# Editing a nanobody against a transglycosylase SLT domain-containing protein

Target, a transglycosylase SLT domain-containing protein: MITWKAFILALIMQESGGNDRAIGDNGASHGPLQIQEACLIDANQWRKANGLSQFKFPDDCYDRNKSEAILIAYLHRYATEERLGRVPTIEDYARIWNGGPNGYKKQATVKYWSKLEKRLRVK

Starting nanobody, numbered sequentially along the chain: QVQLVESGGGLVQAGGSLRLSCAASGFTSDPAVMYWYRQAPGKEREWVAAIYSRSGSTEYADSVKGRFTISRDNAKNTVYLQMNSLKPEDTAVYYCYVPSFGEYWGQGTQVTVSA

A model of the two together, with the target as the first chain:
Amino acid sequence: MITWKAFILALIMQESGGNDRAIGDNGASHGPLQIQEACLIDANQWRKANGLSQFKFPDDCYDRNKSEAILIAYLHRYATEERLGRVPTIEDYARIWNGGPNGYKKQATVKYWSKLEKRLRVK
Amino acid sequence: QVQLVESGGGLVQAGGSLRLSCAASGFTSDPAVMYWYRQAPGKEREWVAAIYSRSGSTEYADSVKGRFTISRDNAKNTVYLQMNSLKPEDTAVYYCYVPSFGEYWGQGTQVTVSA
Repeated sequence: MITWKAFILALIMQESGGNDRAIGDNGASHGPLQIQEACLIDANQWRKANGLSQFKFPDDCYDRNKSEAILIAYLHRYATEERLGRVPTIEDYARIWNGGPNGYKKQATVKYWSKLEKRLRVK
Repeated sequence: QVQLVESGGGLVQAGGSLRLSCAASGFTSDPAVMYWYRQAPGKEREWVAAIYSRSGSTEYADSVKGRFTISRDNAKNTVYLQMNSLKPEDTAVYYCYVPSFGEYWGQGTQVTVSA
């Protein structure tokens, strides 16, 4: 059984090694979840449609709690039963985070998920 | 097997208080986030508040900030919405919502605030 807490901590370790100040991809990726501007724009669109406040790039990407909220909003937008034709799994969440809206069916995200799955098994 | 059961709604005069509860059961893991939404007659459903399971952090719609407080009892898997300084505009059916691994909505609880 995988909890949300375990999942997001594994993502943080995989993306940044737990470094909330991480900057990657030649300055494009920020914070514990390595958020890029396009990802935040997508998350903000869902948040605006649902009456939630907007986050600012890149400063809010360094806040671990706000990064979690950005991840959740992104997944609400793209990891839906309507888009996938079935109830999304934790694997679908990880692959969409890694590879974008269609990441759940991209071969390139299989390795990312495999690494994340191993982290989730380690006690 | 997943159930969300809201309670605590009712009729209250403007300026009064109510506390809503949402008891969650049948989940195999803690939801990532729990939301309160509300829907007034003839209006679209709108978000009210959120509480995040990992951090315990909270967010509120502008229309309820300072008046409503969302909280969670992790041991009981129950989310609360403390509503103070109620206004007639707060009249709505209030729903709890959990979007983890599917979309789960409660049946709703009516809140009516009289002038």

All structures and binding outcomes here were predicted from models of the complex, and none was measured.

## 1. Serine 57 to threonine

Changing serine 57 to threonine in CDR2 likely strengthened engagement with the target, and this mutant became the running best. Threonine adds a methyl group but keeps the hydroxyl, and both residues only grazed the target's Asn65. Elsewhere, the binder's Ser29 lost contact with target Met1, and its Arg54 with target Ile8 and Arg64. These contacts did not explain the gain.

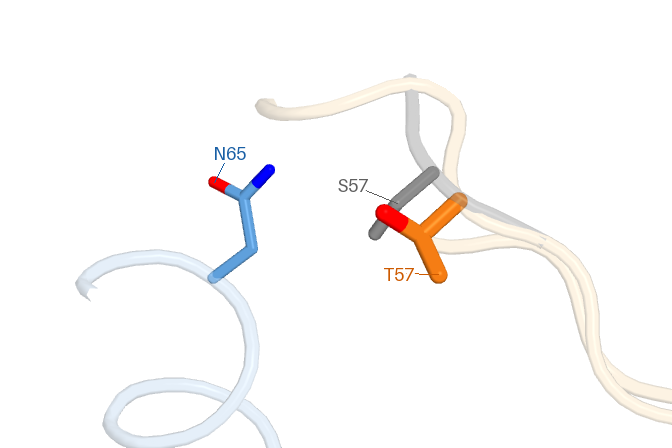
Serine 57 to threonine near Asn65, with the old side chain gray, the new one orange and target residues blue. Throughout, dashed lines are the polar contacts of just the one model drawn; a bond that most other predictions lack is treated as absent in the text.

## 2. Alanine 32 to valine

Changing alanine 32 to valine in CDR1 was likely very detrimental to binding relative to the running best, and was discarded. Alanine rested against the target's Trp4, while valine reached both Trp4 and Ile72. Although these are suitable hydrophobic partners, the branched side chain may have crowded a space that only a methyl group fitted comfortably.

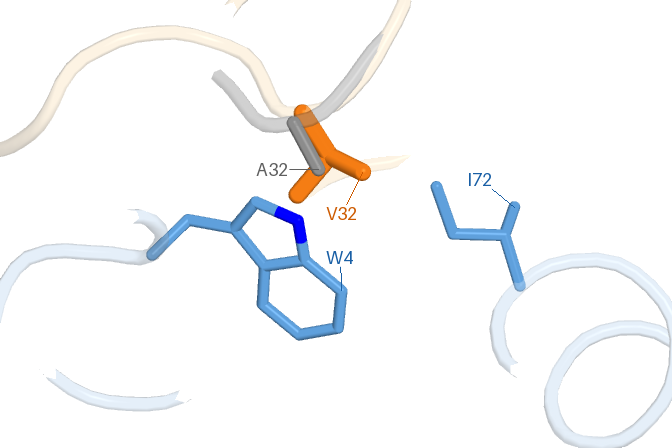
Alanine 32 to valine, with target Trp4 and Ile72.

## 3. Glutamate 59 to serine

The mutant with glutamate 59 changed to serine in CDR2 was predicted to bind far more weakly than the running best, and was dropped. Glutamate formed a salt bridge with the target's Arg47 and lay against its Leu52. The mutant could not be placed reliably on the target, but a short, neutral serine would be expected to supply neither interaction.

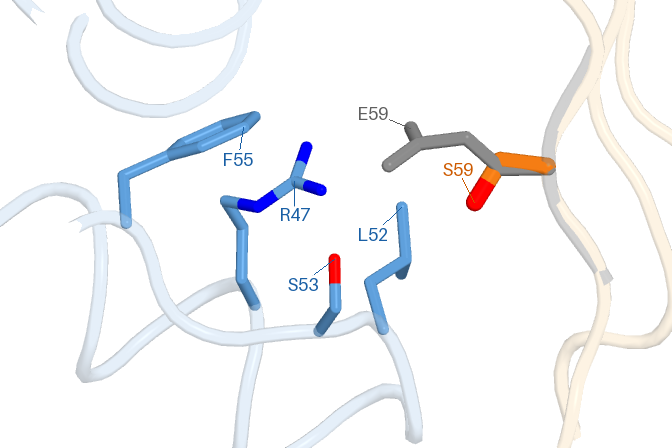
Glutamate 59 to serine, laid onto the earlier pose, with target Arg47, Leu52, Ser53 and Phe55.

## 4. Tyrosine 35 to aspartate

With tyrosine 35 changed to aspartate in CDR1, engagement likely faded sharply, so the running best stood. Tyrosine nestled against the target's Trp46 and His76 and hydrogen-bonded to the histidine. No dependable complex emerged for the mutant. Aspartate probably lacked the reach and surface to meet these rings, and burying its charge would be costly.

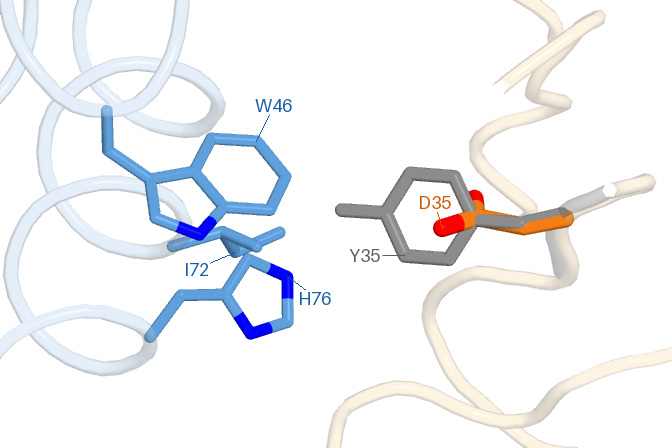
Tyrosine 35 to aspartate, laid onto the earlier pose, with target Trp46, Ile72 and His76.

## 5. Alanine 32 to leucine

Changing alanine 32 to leucine was likely far less favorable for binding than the running best, and was rejected. Alanine's contact with the target's Trp4 gave way to an uncertain binding arrangement. Leucine is larger still than valine, and the two results together suggested that this site had little spare room.

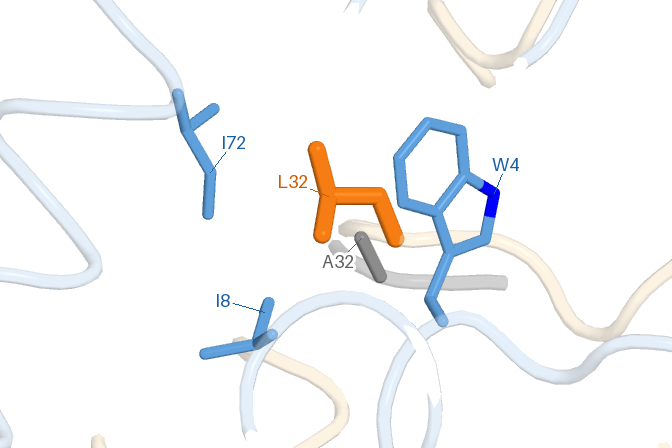
Alanine 32 to leucine, with target Trp4, Ile8 and Ile72.

## 6. Glutamate 59 to aspartate

The glutamate 59 to aspartate mutant was expected to bind much more weakly than the running best, and was set aside. Its position on the target was unresolved. Aspartate keeps the negative charge but is one methylene shorter, so bridging to the target's Arg47 while lying against its Leu52 probably required glutamate's full length.

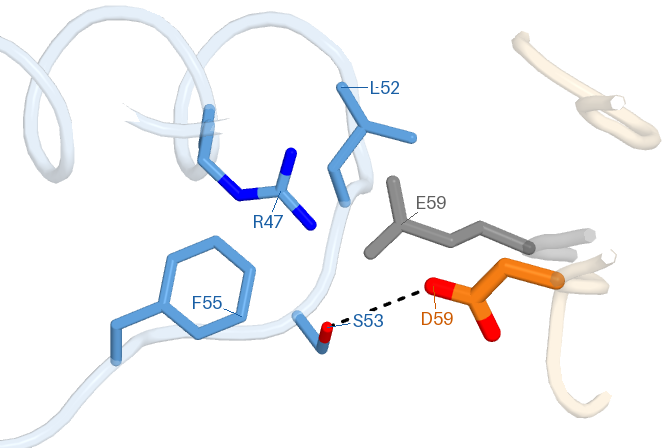
Glutamate 59 to aspartate, with target Arg47, Leu52, Ser53 and Phe55.

## 7. Tyrosine 52 to lysine

Changing tyrosine 52 to lysine in CDR2 likely weakened engagement severely, and the edit was not kept. Tyrosine covered Ala69 and Ile72 on a target helix, whereas the mutant found no convincing placement. A flexible, charged chain was probably a poor substitute for tyrosine on this nonpolar patch, and could also have been repelled by the target's nearby Arg47.

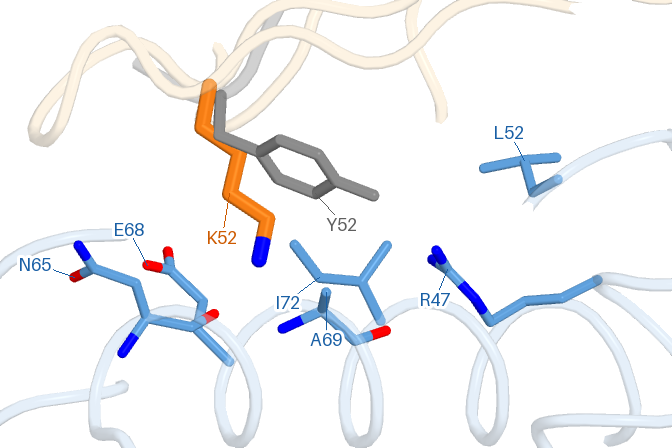
Tyrosine 52 to lysine, laid onto the earlier pose, with target Arg47, Leu52, Asn65, Glu68, Ala69 and Ile72.

## 8. Glutamate 59 to tryptophan

Changing glutamate 59 to tryptophan was likely highly detrimental to binding, leaving the running best in place. The modeled complex was too uncertain to reveal new contacts. An indole ring can in principle lie against leucine or stack with arginine, but here it apparently could not replace the salt bridge to the target's Arg47.

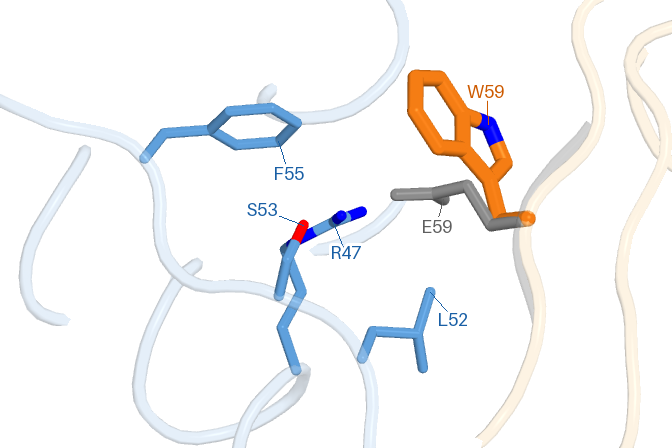
Glutamate 59 to tryptophan, laid onto the earlier pose, with target Arg47, Leu52, Ser53 and Phe55.

## 9. Tyrosine 52 to phenylalanine

The tyrosine 52 to phenylalanine mutant was predicted to bind far less well than the running best, and was discarded. It yielded no trustworthy binding arrangement, even though it kept the ring that had covered the target's Ala69 and Ile72. Those contacts alone did not explain the loss. The missing hydroxyl may have mattered as a polar partner for the target's neighboring Arg47.

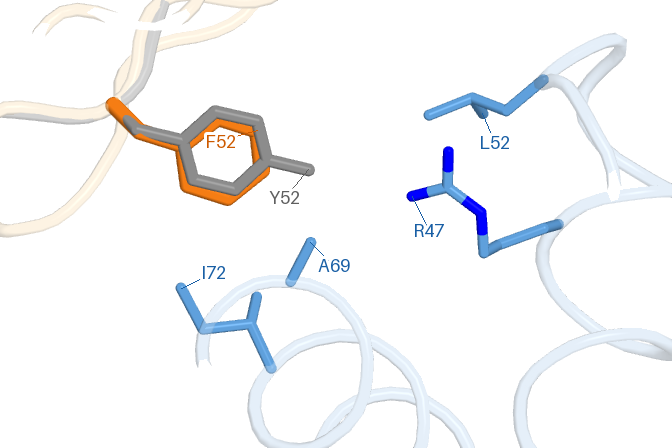
Tyrosine 52 to phenylalanine, laid onto the earlier pose, with target Arg47, Leu52, Ala69 and Ile72.

## 10. Glutamate 59 to glutamine

With glutamate 59 changed to glutamine, engagement likely fell steeply, and the edit was dropped. Once more the binder could not be positioned with confidence. Glutamine nearly matches glutamate in shape but cannot form a salt bridge with the target's Arg47. Taken with the aspartate result, this implied that the position needed both charge and reach.

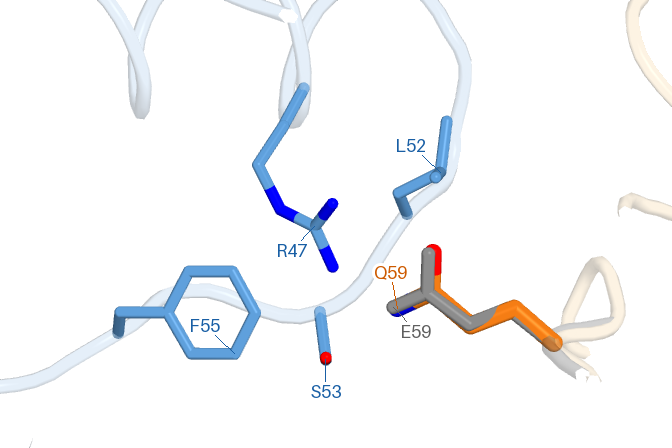
Glutamate 59 to glutamine, laid onto the earlier pose, with target Arg47, Leu52, Ser53 and Phe55.

## 11. Serine 100 to isoleucine

Changing serine 100 to isoleucine in CDR3 was likely beneficial for binding, and it joined Thr57 in the new running best. Serine had only brushed the target's Tyr93, while isoleucine settled against it, offering a nonpolar surface suited to an aromatic ring. CDR1 contacts shifted too: the binder's Ser29 left target Thr3, Ser29 and Asp30 gained hydrogen bonds to the backbone of target Trp4, and Asp30 also leaned on that residue. Either set of changes could have contributed.

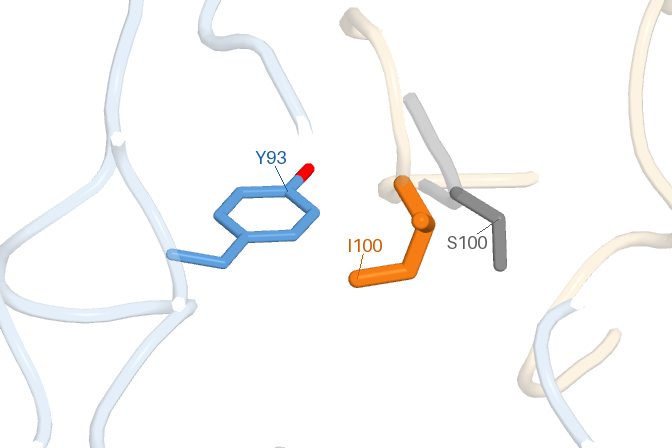
Serine 100 to isoleucine, with target Tyr93.

## 12. Threonine 28 to arginine

The mutant with threonine 28 changed to arginine in CDR1 was expected to bind on par with the running best, and was not adopted. Threonine scarcely reached the target's Met1, and the longer arginine made fuller contact. Chain ends are often mobile, which may be why touching this one brought no clear benefit.

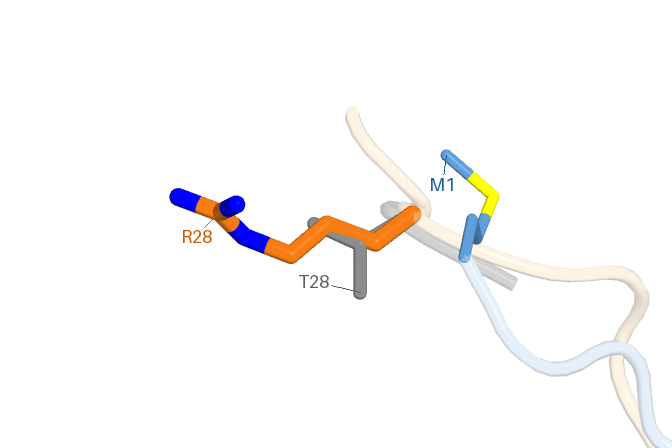
Threonine 28 to arginine, with target Met1.

## 13. Serine 29 to aspartate

With serine 29 changed to aspartate in CDR1, engagement likely remained steady, and serine was retained. Serine hydrogen-bonded to the backbone of the target's Ile2 and Trp4, whereas aspartate rested on its Thr3. The binder's Asp30 also lost its hydrogen bond and packing with Trp4. These bonds were apparently dispensable, perhaps because water could replace them at the edge of the interface.

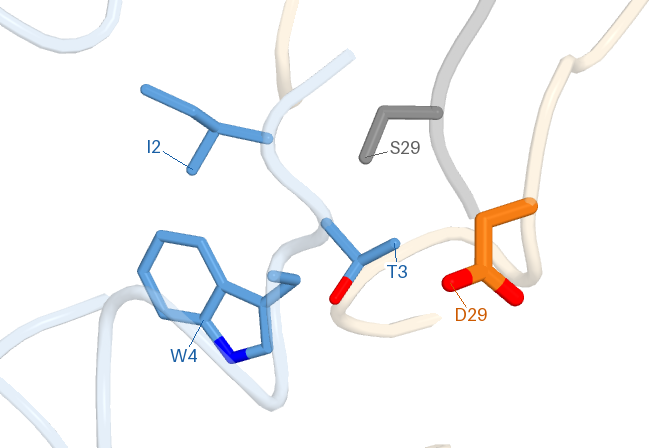
Serine 29 to aspartate, with target Ile2, Thr3 and Trp4.

## 14. Alanine 32 to leucine

Changing alanine 32 to leucine, now alongside Ile100, was likely very harmful to binding relative to the running best, and was rejected. Alanine still sat against the target's Trp4, and leucine again left the complex poorly defined. The CDR3 edit had apparently done nothing to relieve the tight fit here.

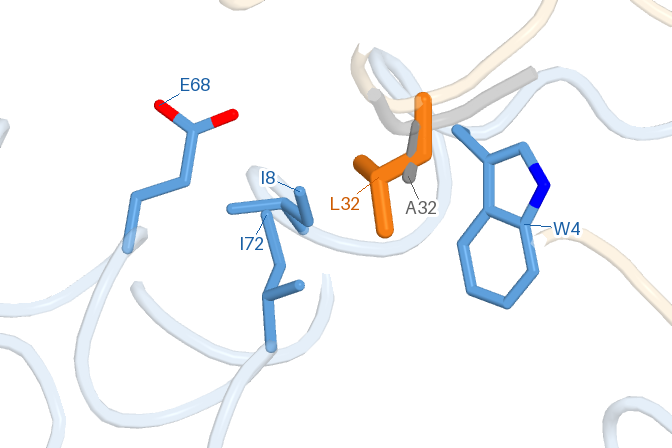
Alanine 32 to leucine in the Ile100 background, with target Trp4, Ile8, Glu68 and Ile72.

## 15. Proline 99 to leucine

The mutant with proline 99 changed to leucine in CDR3 was predicted to bind more strongly than the running best, and replaced it. Proline contacted the target's His76, while leucine spanned His76 and Tyr93. The binder's Tyr97 gained packing and a hydrogen bond with His76, and its Val33 met target Ile72, although its Ile100 withdrew from Tyr93. Because proline constrains the backbone, the gain may have come from letting the loop resettle rather than from leucine's bulk.

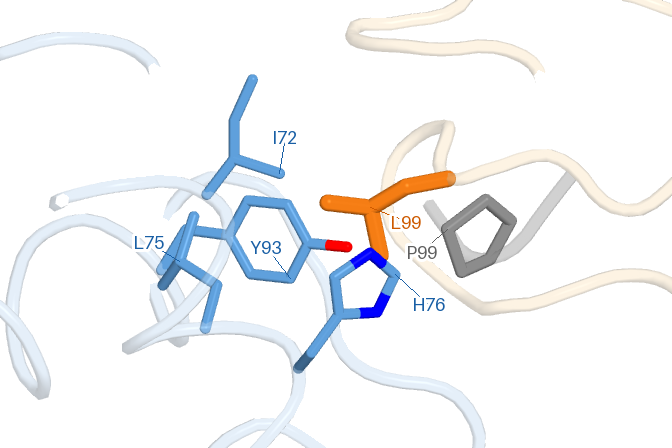
Proline 99 to leucine, with target Ile72, Leu75, His76 and Tyr93.

## 16. Aspartate 30 to serine

Changing aspartate 30 to serine in CDR1 likely left engagement about level, so the running best stood. Aspartate lay against the target's Trp4 and hydrogen-bonded to its backbone, while serine only skimmed it. The binder's Arg54 regained contact with target Arg64. As at position 29, the polar link to the start of the target chain seemed to contribute little.

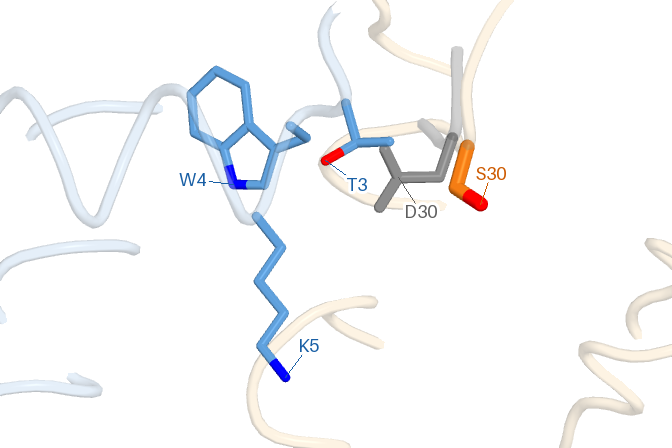
Aspartate 30 to serine, with target Thr3, Trp4 and Lys5.

## 17. Leucine 99 to alanine

Changing leucine 99 to alanine was likely neutral for binding relative to the running best, and leucine was kept. Alanine gave up leucine's contact with the target's Tyr93 and hardly reached its His76. Meanwhile, the binder's Ile100 met target Trp4 and Leu75, and its Thr28 met target Met1. Hydrogen bonds from binder Ser29, Asp30 and Tyr52 to target Ile2, Trp4 and Arg47, respectively, disappeared. Ile100 may have compensated for the smaller side chain, and the result fitted the idea that removing proline mattered more than adding leucine.

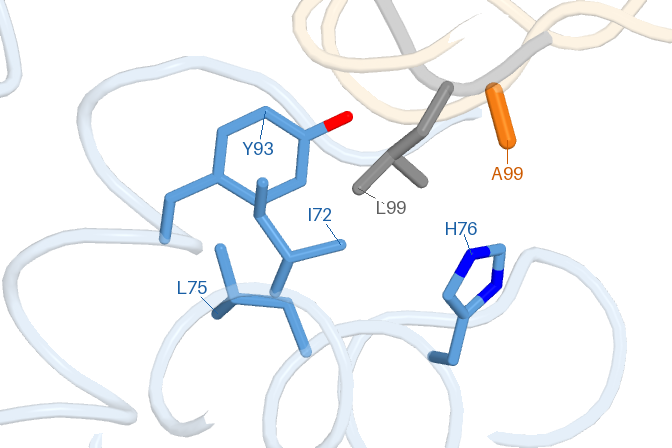
Leucine 99 to alanine, with target Ile72, Leu75, His76 and Tyr93.

## The final design and what the target favored

The best design was mutant 15, carrying Thr57, Leu99 and Ile100. It had a confidently modeled interface and was predicted to bind far better than the starting nanobody.

Final sequence: QVQLVESGGGLVQAGGSLRLSCAASGFTSDPAVMYWYRQAPGKEREWVAAIYSRSGTTEYADSVKGRFTISRDNAKNTVYLQMNSLKPEDTAVYYCYVLIFGEYWGQGTQVTVSA

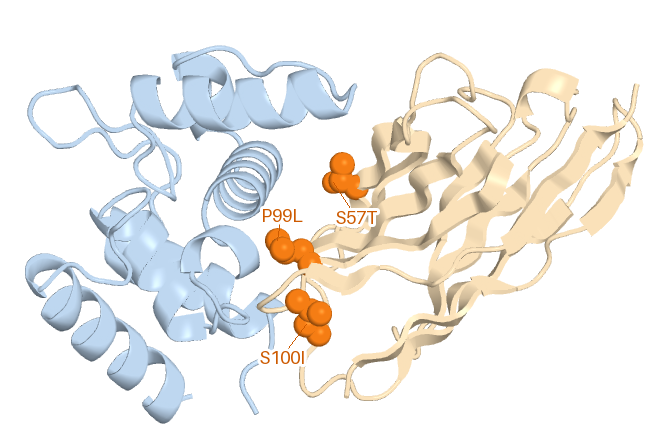
The final complex, with the target pale blue, the binder pale orange and side chains that differ from the start as orange spheres.

The predictions favored keeping the binder's Glu59, Tyr35, Tyr52 and Ala32. Position 59 appeared to need a long acidic side chain for target Arg47. Tyr35 suited target Trp46 and His76, while Tyr52 covered target Ala69 and Ile72 and, in the final model, hydrogen-bonded to Arg47. Position 32 needed to stay small beside target Trp4 and Ile72.

Other modeled contacts went untested. The binder's Arg54 formed a salt bridge with target Glu68, and its Phe101 lay among target Trp4, Phe7, Ile90 and Tyr93. In the framework, Tyr37 hydrogen-bonded to target Asn50, and Trp47 rested on target Gly51 and Leu52.

For improvement, the predictions favored threonine at binder position 57, hydrophobic isoleucine at 100, and leucine or alanine in place of proline at 99, near target His76 and Tyr93. Positions 28 to 30 tolerated the edits tried but offered no clear gain. The changes to avoid were enlarging Ala32, replacing Tyr35 with a short acid, and substituting Tyr52 or Glu59, even with close chemical relatives.